# Designing a nanobody against a PadR-like regulator

The target is a PadR-like family transcriptional regulator from Actinomycetes.

Target sequence: MRGVLDPCVLALVERRESYGYELAQALDAAGLGPIQGGTLYPVLLRLQRTGLLTASWREGSAGPARKYYRLTATGAEKLRLTRADWREFTAGVAAVLGEGTTR

Starting nanobody, numbered sequentially along the chain: EVQLVESGGGLVKPGGSLRLSCAASGFAVRDYEMAWFRQAPGKEREFVSAINILGLIGYARSVKGRFTISRDNAKNSLYLQMNSLRAEDTAVYYCAASSEEVQELPVESYDYWGQGTLVTVSS

Predicted structure:
Amino acid sequence: MRGVLDPCVLALVERRESYGYELAQALDAAGLGPIQGGTLYPVLLRLQRTGLLTASWREGSAGPARKYYRLTATGAEKLRLTRADWREFTAGVAAVLGEGTTR
Amino acid sequence: EVQLVESGGGLVKPGGSLRLSCAASGFAVRDYEMAWFRQAPGKEREFVSAINILGLIGYARSVKGRFTISRDNAKNSLYLQMNSLRAEDTAVYYCAASSEEVQELPVESYDYWGQGTLVTVSS
């Protein structure tokens, strides 16, 4: 699942800015988890380092301050390109997996 | 062995300034998310400021504009410049470190802590 986390995280953050626990819950709800912090948070740091996400601290009105992630223009472009390629990739994977069930 | 040692605390009058230092050993401050916390008598330890490995800085609302966090990777140290000090800033100040990017600011997000340095702001 690590090979697919980057585009999934970018897509979730594109929908709205989000914080790490919320992202972990969203990934789990989509059937891609549970995802541990030791797996997800290094992805978030790498996406920041490479300029695809940015982060800011926000204090909640009633809750703890959280680090919120937002998609950058570069991240949005990367996500669009990744979506264009993903359809063909998943079709190929499905074809390979289907070979094991013929006959 | 990871160690954090705070220094620079003391007695200062309201409106004054103080600079806290935190010397780190056993790890490189450039590789850790570093933070300052404080604990006033009879209160819970509260967040003051943090800086992550990429230089992203956060401040508590009560100190924003008055306090400045910084680090010196060559000296392996974290600093807190405190200006325009008020009586409510009186507390023991703690340096803290996390090997992971911190997502939210409960105290348990940080694995390593110093022993603290007392800052007293009094007339």

All structures and outcomes here are computed predictions, not laboratory measurements.

## CDR3 and CDR2 around target K67 and W57

Round 1. Binder V102, in CDR3, hydrogen-bonds through its backbone to target K67. What does V102→S do?

Result: The variant underperforms the starting design in silico and cannot be placed reliably on the target. Serine has the same backbone atoms, so that bond does not explain the loss. Valine's compact, nonpolar side chain may help shape the loop.

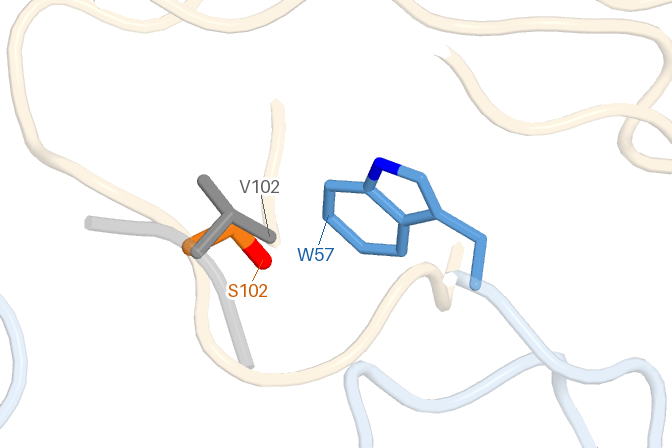
Binder V102→S near target W57, with the old side chain gray, the new one orange and the target's residues blue. These views use one predicted model apiece and draw its polar contacts as dashes; the text follows the consensus of the predictions, so the two can differ.

Round 2. In CDR2, binder N52 grazes target Q48 and K67, while binder L54 rests against target L45, Q48 and R49. How do N52→Q and L54→W fare together?

Result: The pair is predicted to be harmful, and no dependable binding arrangement emerges. Both swaps add bulk, so either could crowd the site.

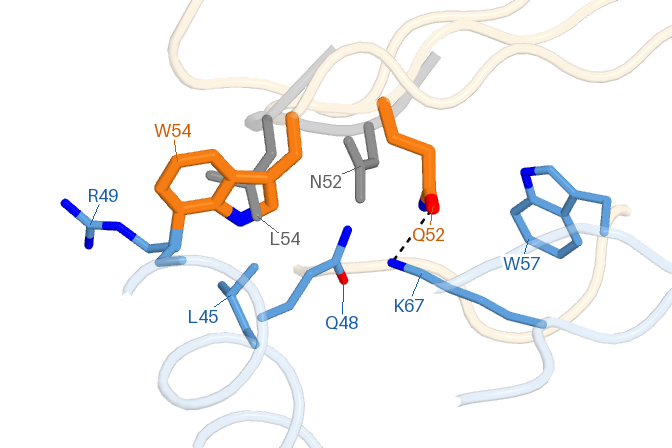
Binder N52→Q and L54→W with target L45, Q48, R49, W57 and K67.

Round 3. Binder G58 lies just within reach of target W57. What follows from G58→N?

Result: This is a poorer predicted binder, of uncertain placement. Asparagine may be too large for this spot.

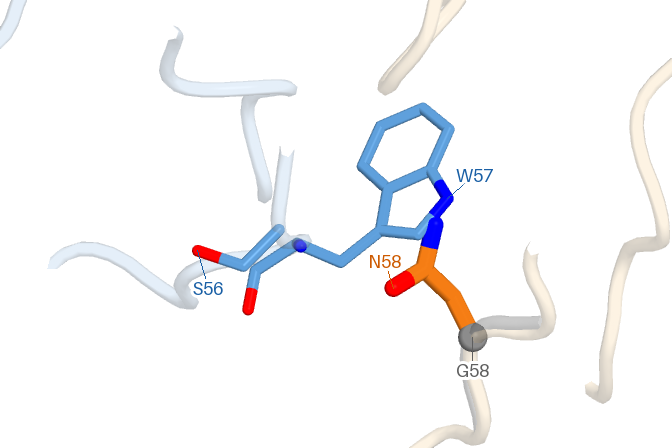
Binder G58→N, overlaid on the earlier design's pose, beside target S56 and W57.

## The target's strands and the loop at P64

Round 4. Binder P106, in CDR3, has no lasting contact with the target. Does P106→I matter?

Result: The modelled interaction gets stronger, and this variant replaces the starting design as the incumbent, the base for further swaps. I106 settles against target P64, probably adding useful nonpolar contact. Elsewhere, binder L56 trades target K67 for S56 and W57. Target K67 also loses its salt bridge to binder E33 and its packing against binder E101.

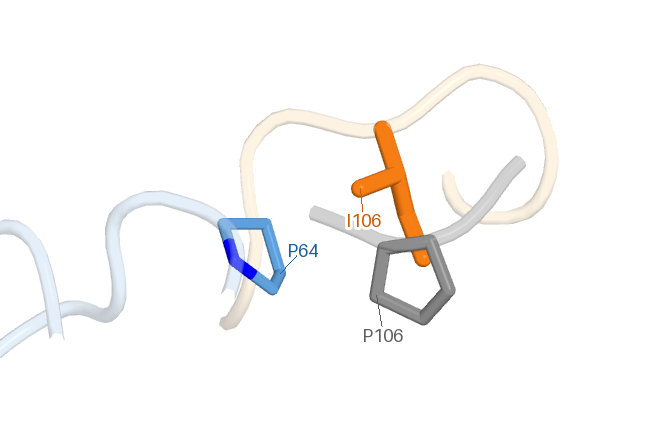
Binder P106→I beside target P64.

Round 5. Binder L56 now lies across target A55, S56 and W57. How does the isomeric swap L56→I compare?

Result: It underperforms the incumbent in silico. I56 keeps only target A55, although binder E33 regains its salt bridge to target K67. Isoleucine branches closer to the backbone, which likely keeps it from covering the strand as leucine does.

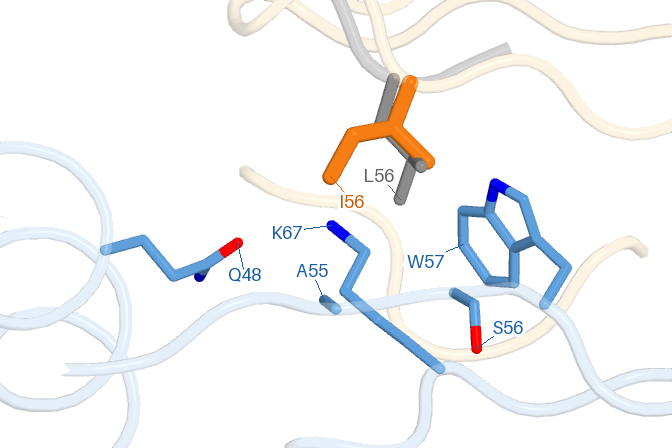
Binder L56→I with target Q48, A55, S56, W57 and K67.

Round 6. Binder L54 sits on the target helix at L45, Q48 and R49, and binder I57 brushes target W57. What comes of L54→Y with I57→V?

Result: The modelled interaction gets much weaker, leaving no trustworthy pose. An aromatic ring may fit the helix poorly, as round 2 also hints, but neither round isolates position 54.

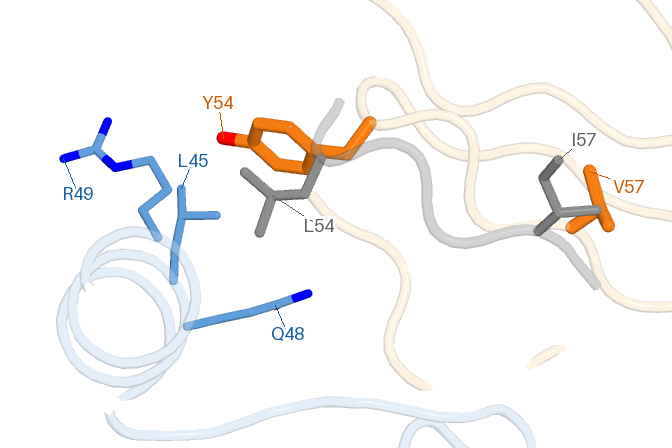
Binder L54→Y and I57→V with target L45, Q48 and R49.

## The positive charges at target R66 and K67

Round 7. Binder G58 skims target W57, while binder E104 lies against target R66 and forms a salt bridge with it. What is the effect of G58→L plus E104→G?

Result: The combination is predicted to be very harmful, and its docking is unresolved. Glycine cannot pair with arginine's charge, and leucine may crowd position 58; either could be responsible.

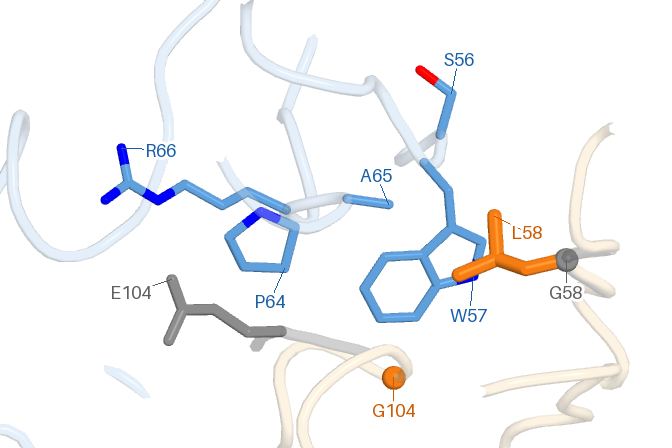
Binder G58→L and E104→G, overlaid on the earlier pose, with target S56, W57, P64, A65 and R66.

Round 8. Binder E101 hydrogen-bonds to target Q48 and Y69 and makes a salt bridge with target K67. How does E101→Y fare?

Result: The variant is a poorer predicted binder. Tyrosine gives up those polar links and leans on target L45. Its bulky ring may not fit well enough to repay the loss.

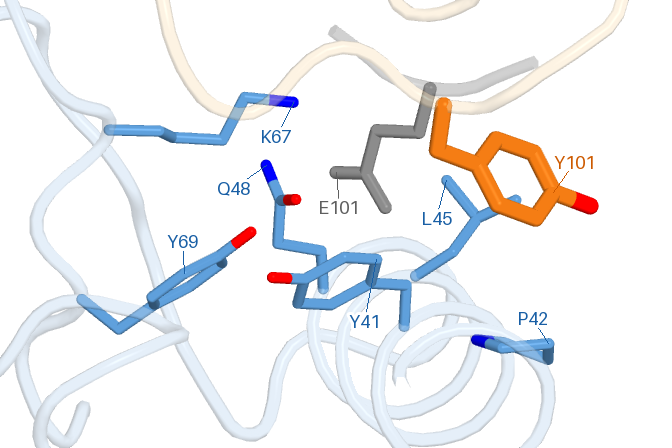
Binder E101→Y among target Y41, P42, L45, Q48, K67 and Y69.

Round 9. Binder E104 pairs with target R66. What happens with E104→M alone?

Result: It underperforms by a wide margin in silico, with no reliable placement. Methionine offers similar reach without the charge, which suggests that the salt bridge is an important anchor.

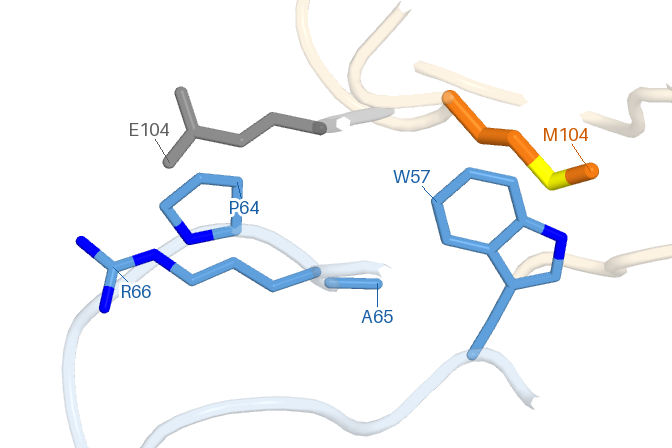
Binder E104→M, overlaid on the earlier pose, with target W57, P64, A65 and R66.

Round 10. Binder N52 makes only glancing contact with target K67. What does N52→D change?

Result: The swap is predicted to be helpful and joins I106 in the incumbent. D52 forms a salt bridge with target K67, which also regains contact with binder L56 but loses its hydrogen bond to the backbone of binder V102. The likely benefit is a complementary charge with no extra bulk.

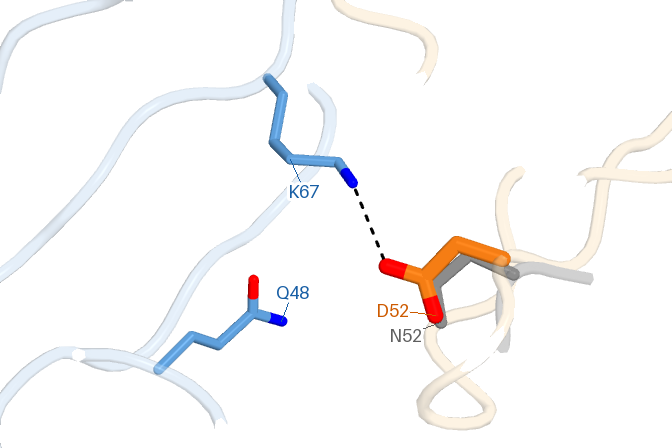
Binder N52→D with target Q48 and K67.

## CDR3 between target W57 and the helix

Round 11. Binder V102 now only grazes target W57 and K67. How does V102→Y compare?

Result: It is a much poorer predicted binder, even though Y102 presses against target W57. That added contact does not account for the drop; perhaps the ring disturbs the shape of CDR3.

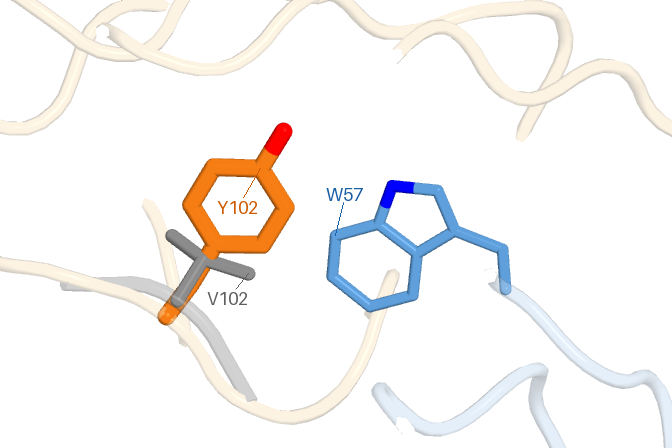
Binder V102→Y beside target W57.

Round 12. Binder E33, in CDR1, scarcely reaches target K67, while binder E101 has a salt bridge to that lysine and a hydrogen bond to target Y69. What do E33→D and E101→P do together?

Result: The variant outperforms the incumbent in silico, and both swaps are carried forward. D33 stays at the fringe of target K67, while P101 exchanges the polar links for packing against target Y41 and L45. Compact proline may suit this patch better than tyrosine, and binder D52 may make a second partner for the lysine unnecessary. Neither swap can be credited alone.

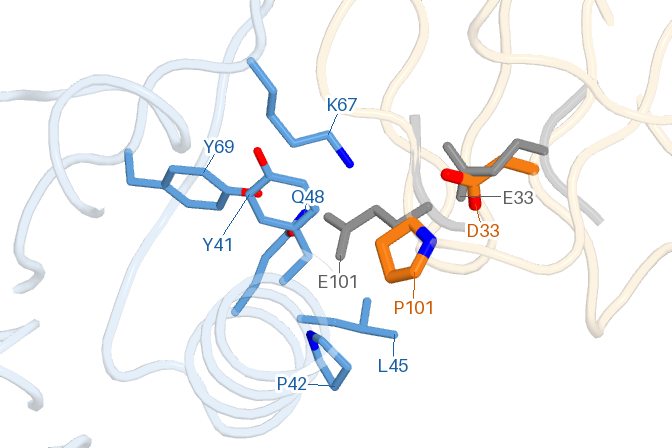
Binder E33→D and E101→P with target Y41, P42, L45, Q48, K67 and Y69.

Round 13. Binder Q103 rests on target Y41, hydrogen-bonds to target Y69 and pairs backbone to backbone with target K67. Binder E104 contacts target P64 and holds its salt bridge to target R66. What follows from Q103→Y with E104→W?

Result: The modelled interaction gets far weaker, and the binder's position becomes uncertain. Losing the charge at 104 could be enough, given round 9, so the effect of Y103 remains unknown.

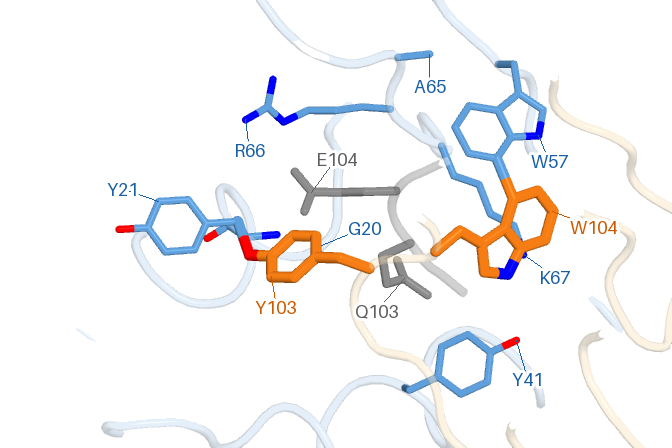
Binder Q103→Y and E104→W with target residues including Y41, W57, R66 and K67.

## The surface around target A55 to W57

Round 14. Binder G58 still makes only faint contact with target W57. What about G58→S?

Result: The swap is predicted to be harmless but brings no clear gain, so the incumbent keeps glycine. S58 nestles against target W57, while binder L56 loses contact with target K67. The position seems to tolerate a small side chain, and the two contact changes may cancel.

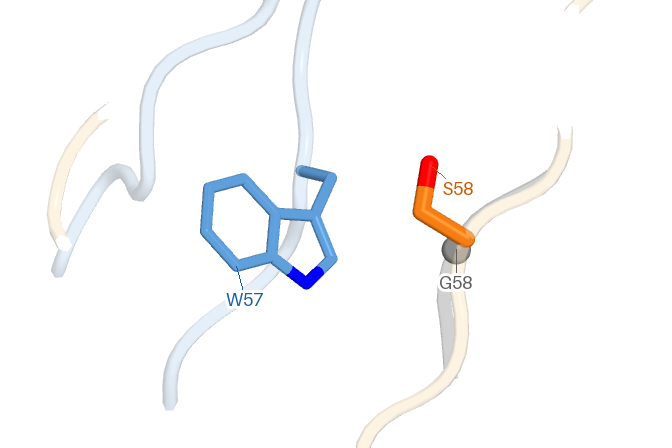
Binder G58→S beside target W57.

Round 15. Binder L54 covers target L45, Q48 and R49, and binder L56 spans target A55, S56, W57 and K67. How do L54→V and L56→R fare?

Result: Together they underperform in silico. V54 retains only target R49, and R56 hydrogen-bonds to target T54 and the backbone of target A55. These bonds apparently fail to replace the broad packing of the leucines, though each swap's share is unknown.

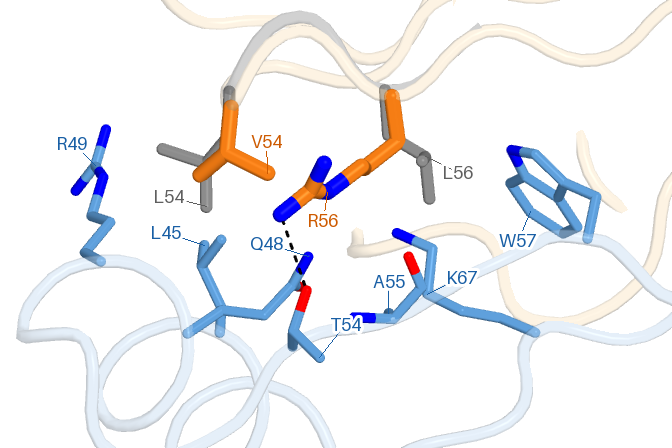
Binder L54→V and L56→R with target residues including L45, Q48, R49, T54 and A55.

Round 16. Binder L56 lies against target A55, S56, W57 and K67, while binder E104 touches target P64 and pairs with target R66. What comes of L56→F plus E104→S?

Result: This pair makes a far poorer predicted binder. F56 contacts target Q48 instead of the strands, and S104 only skims target W57, A65 and R66. The missing salt bridge and the lost strand packing are both plausible causes.

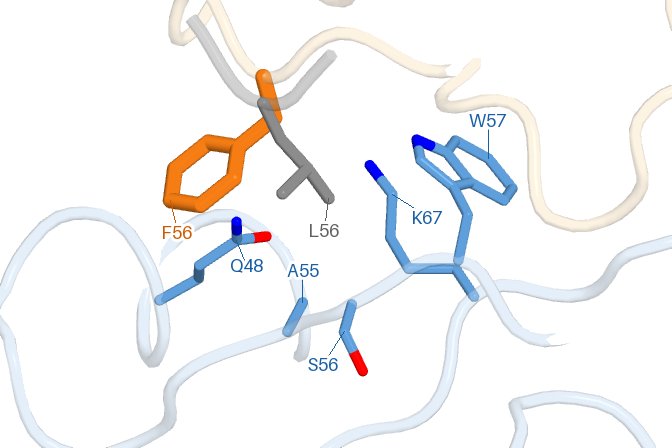
Binder L56→F with target Q48, A55, S56, W57 and K67.

Round 17. Binder V102 lightly touches target W57 and K67. What does V102→F do?

Result: The swap is predicted to be very harmful. F102 makes the same marginal contacts, so they offer no explanation. Since serine and tyrosine also lose to valine, its role may be to support the loop's shape.

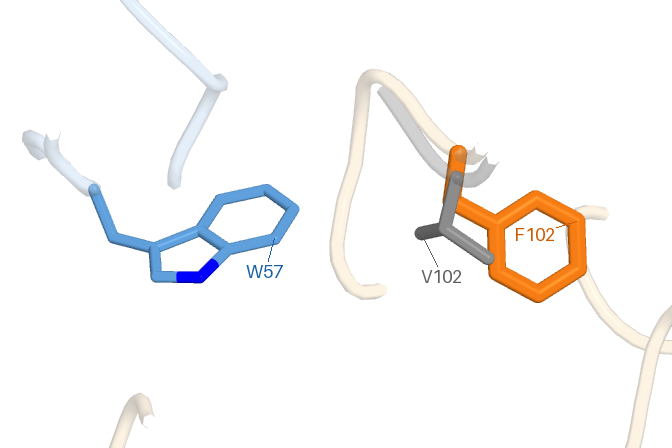
Binder V102→F beside target W57.

## The whole interface

The best design carries E33→D, N52→D, E101→P and P106→I. It is a far better predicted binder than the starting nanobody, although its interface is modelled with only moderate confidence.

Final sequence: EVQLVESGGGLVKPGGSLRLSCAASGFAVRDYDMAWFRQAPGKEREFVSAIDILGLIGYARSVKGRFTISRDNAKNSLYLQMNSLRAEDTAVYYCAASSEPVQELIVESYDYWGQGTLVTVSS

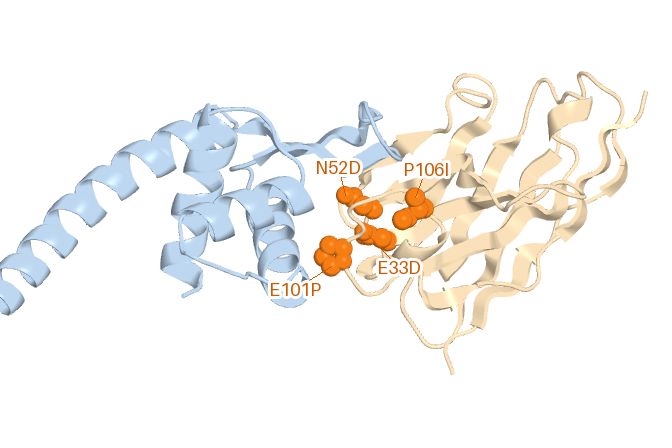
The final complex, with the target pale blue, the binder pale orange and the side chains that differ from the start as orange spheres.

The predictions favor acidic partners for two of the target's positive charges: binder D52 for target K67, and binder E104 for target R66. Binder R61, in the framework, adds a salt bridge to target E59, though no swap tests it.

They also favor nonpolar side chains of modest size. Binder I53, L54 and P101 cover the target helix around L45, binder L56 spans target A55 to W57, and binder I106 meets target P64. Binder Q103 and L105 tie CDR3 to the backbone of target K67 and A65 while resting on target Y41 and W57, and the glutamine also hydrogen-bonds to target Y69. Neither is tested alone.

On the binder, the predictions favor keeping valine at 102, leucine at 56, and glycine or serine at 58. They argue most strongly against removing the charge at 104 or putting an aromatic ring at 102. Tyrosine at 101 is also disfavored, as are aromatic rings at 54, 56 and 103, although the evidence for those three comes only from paired swaps.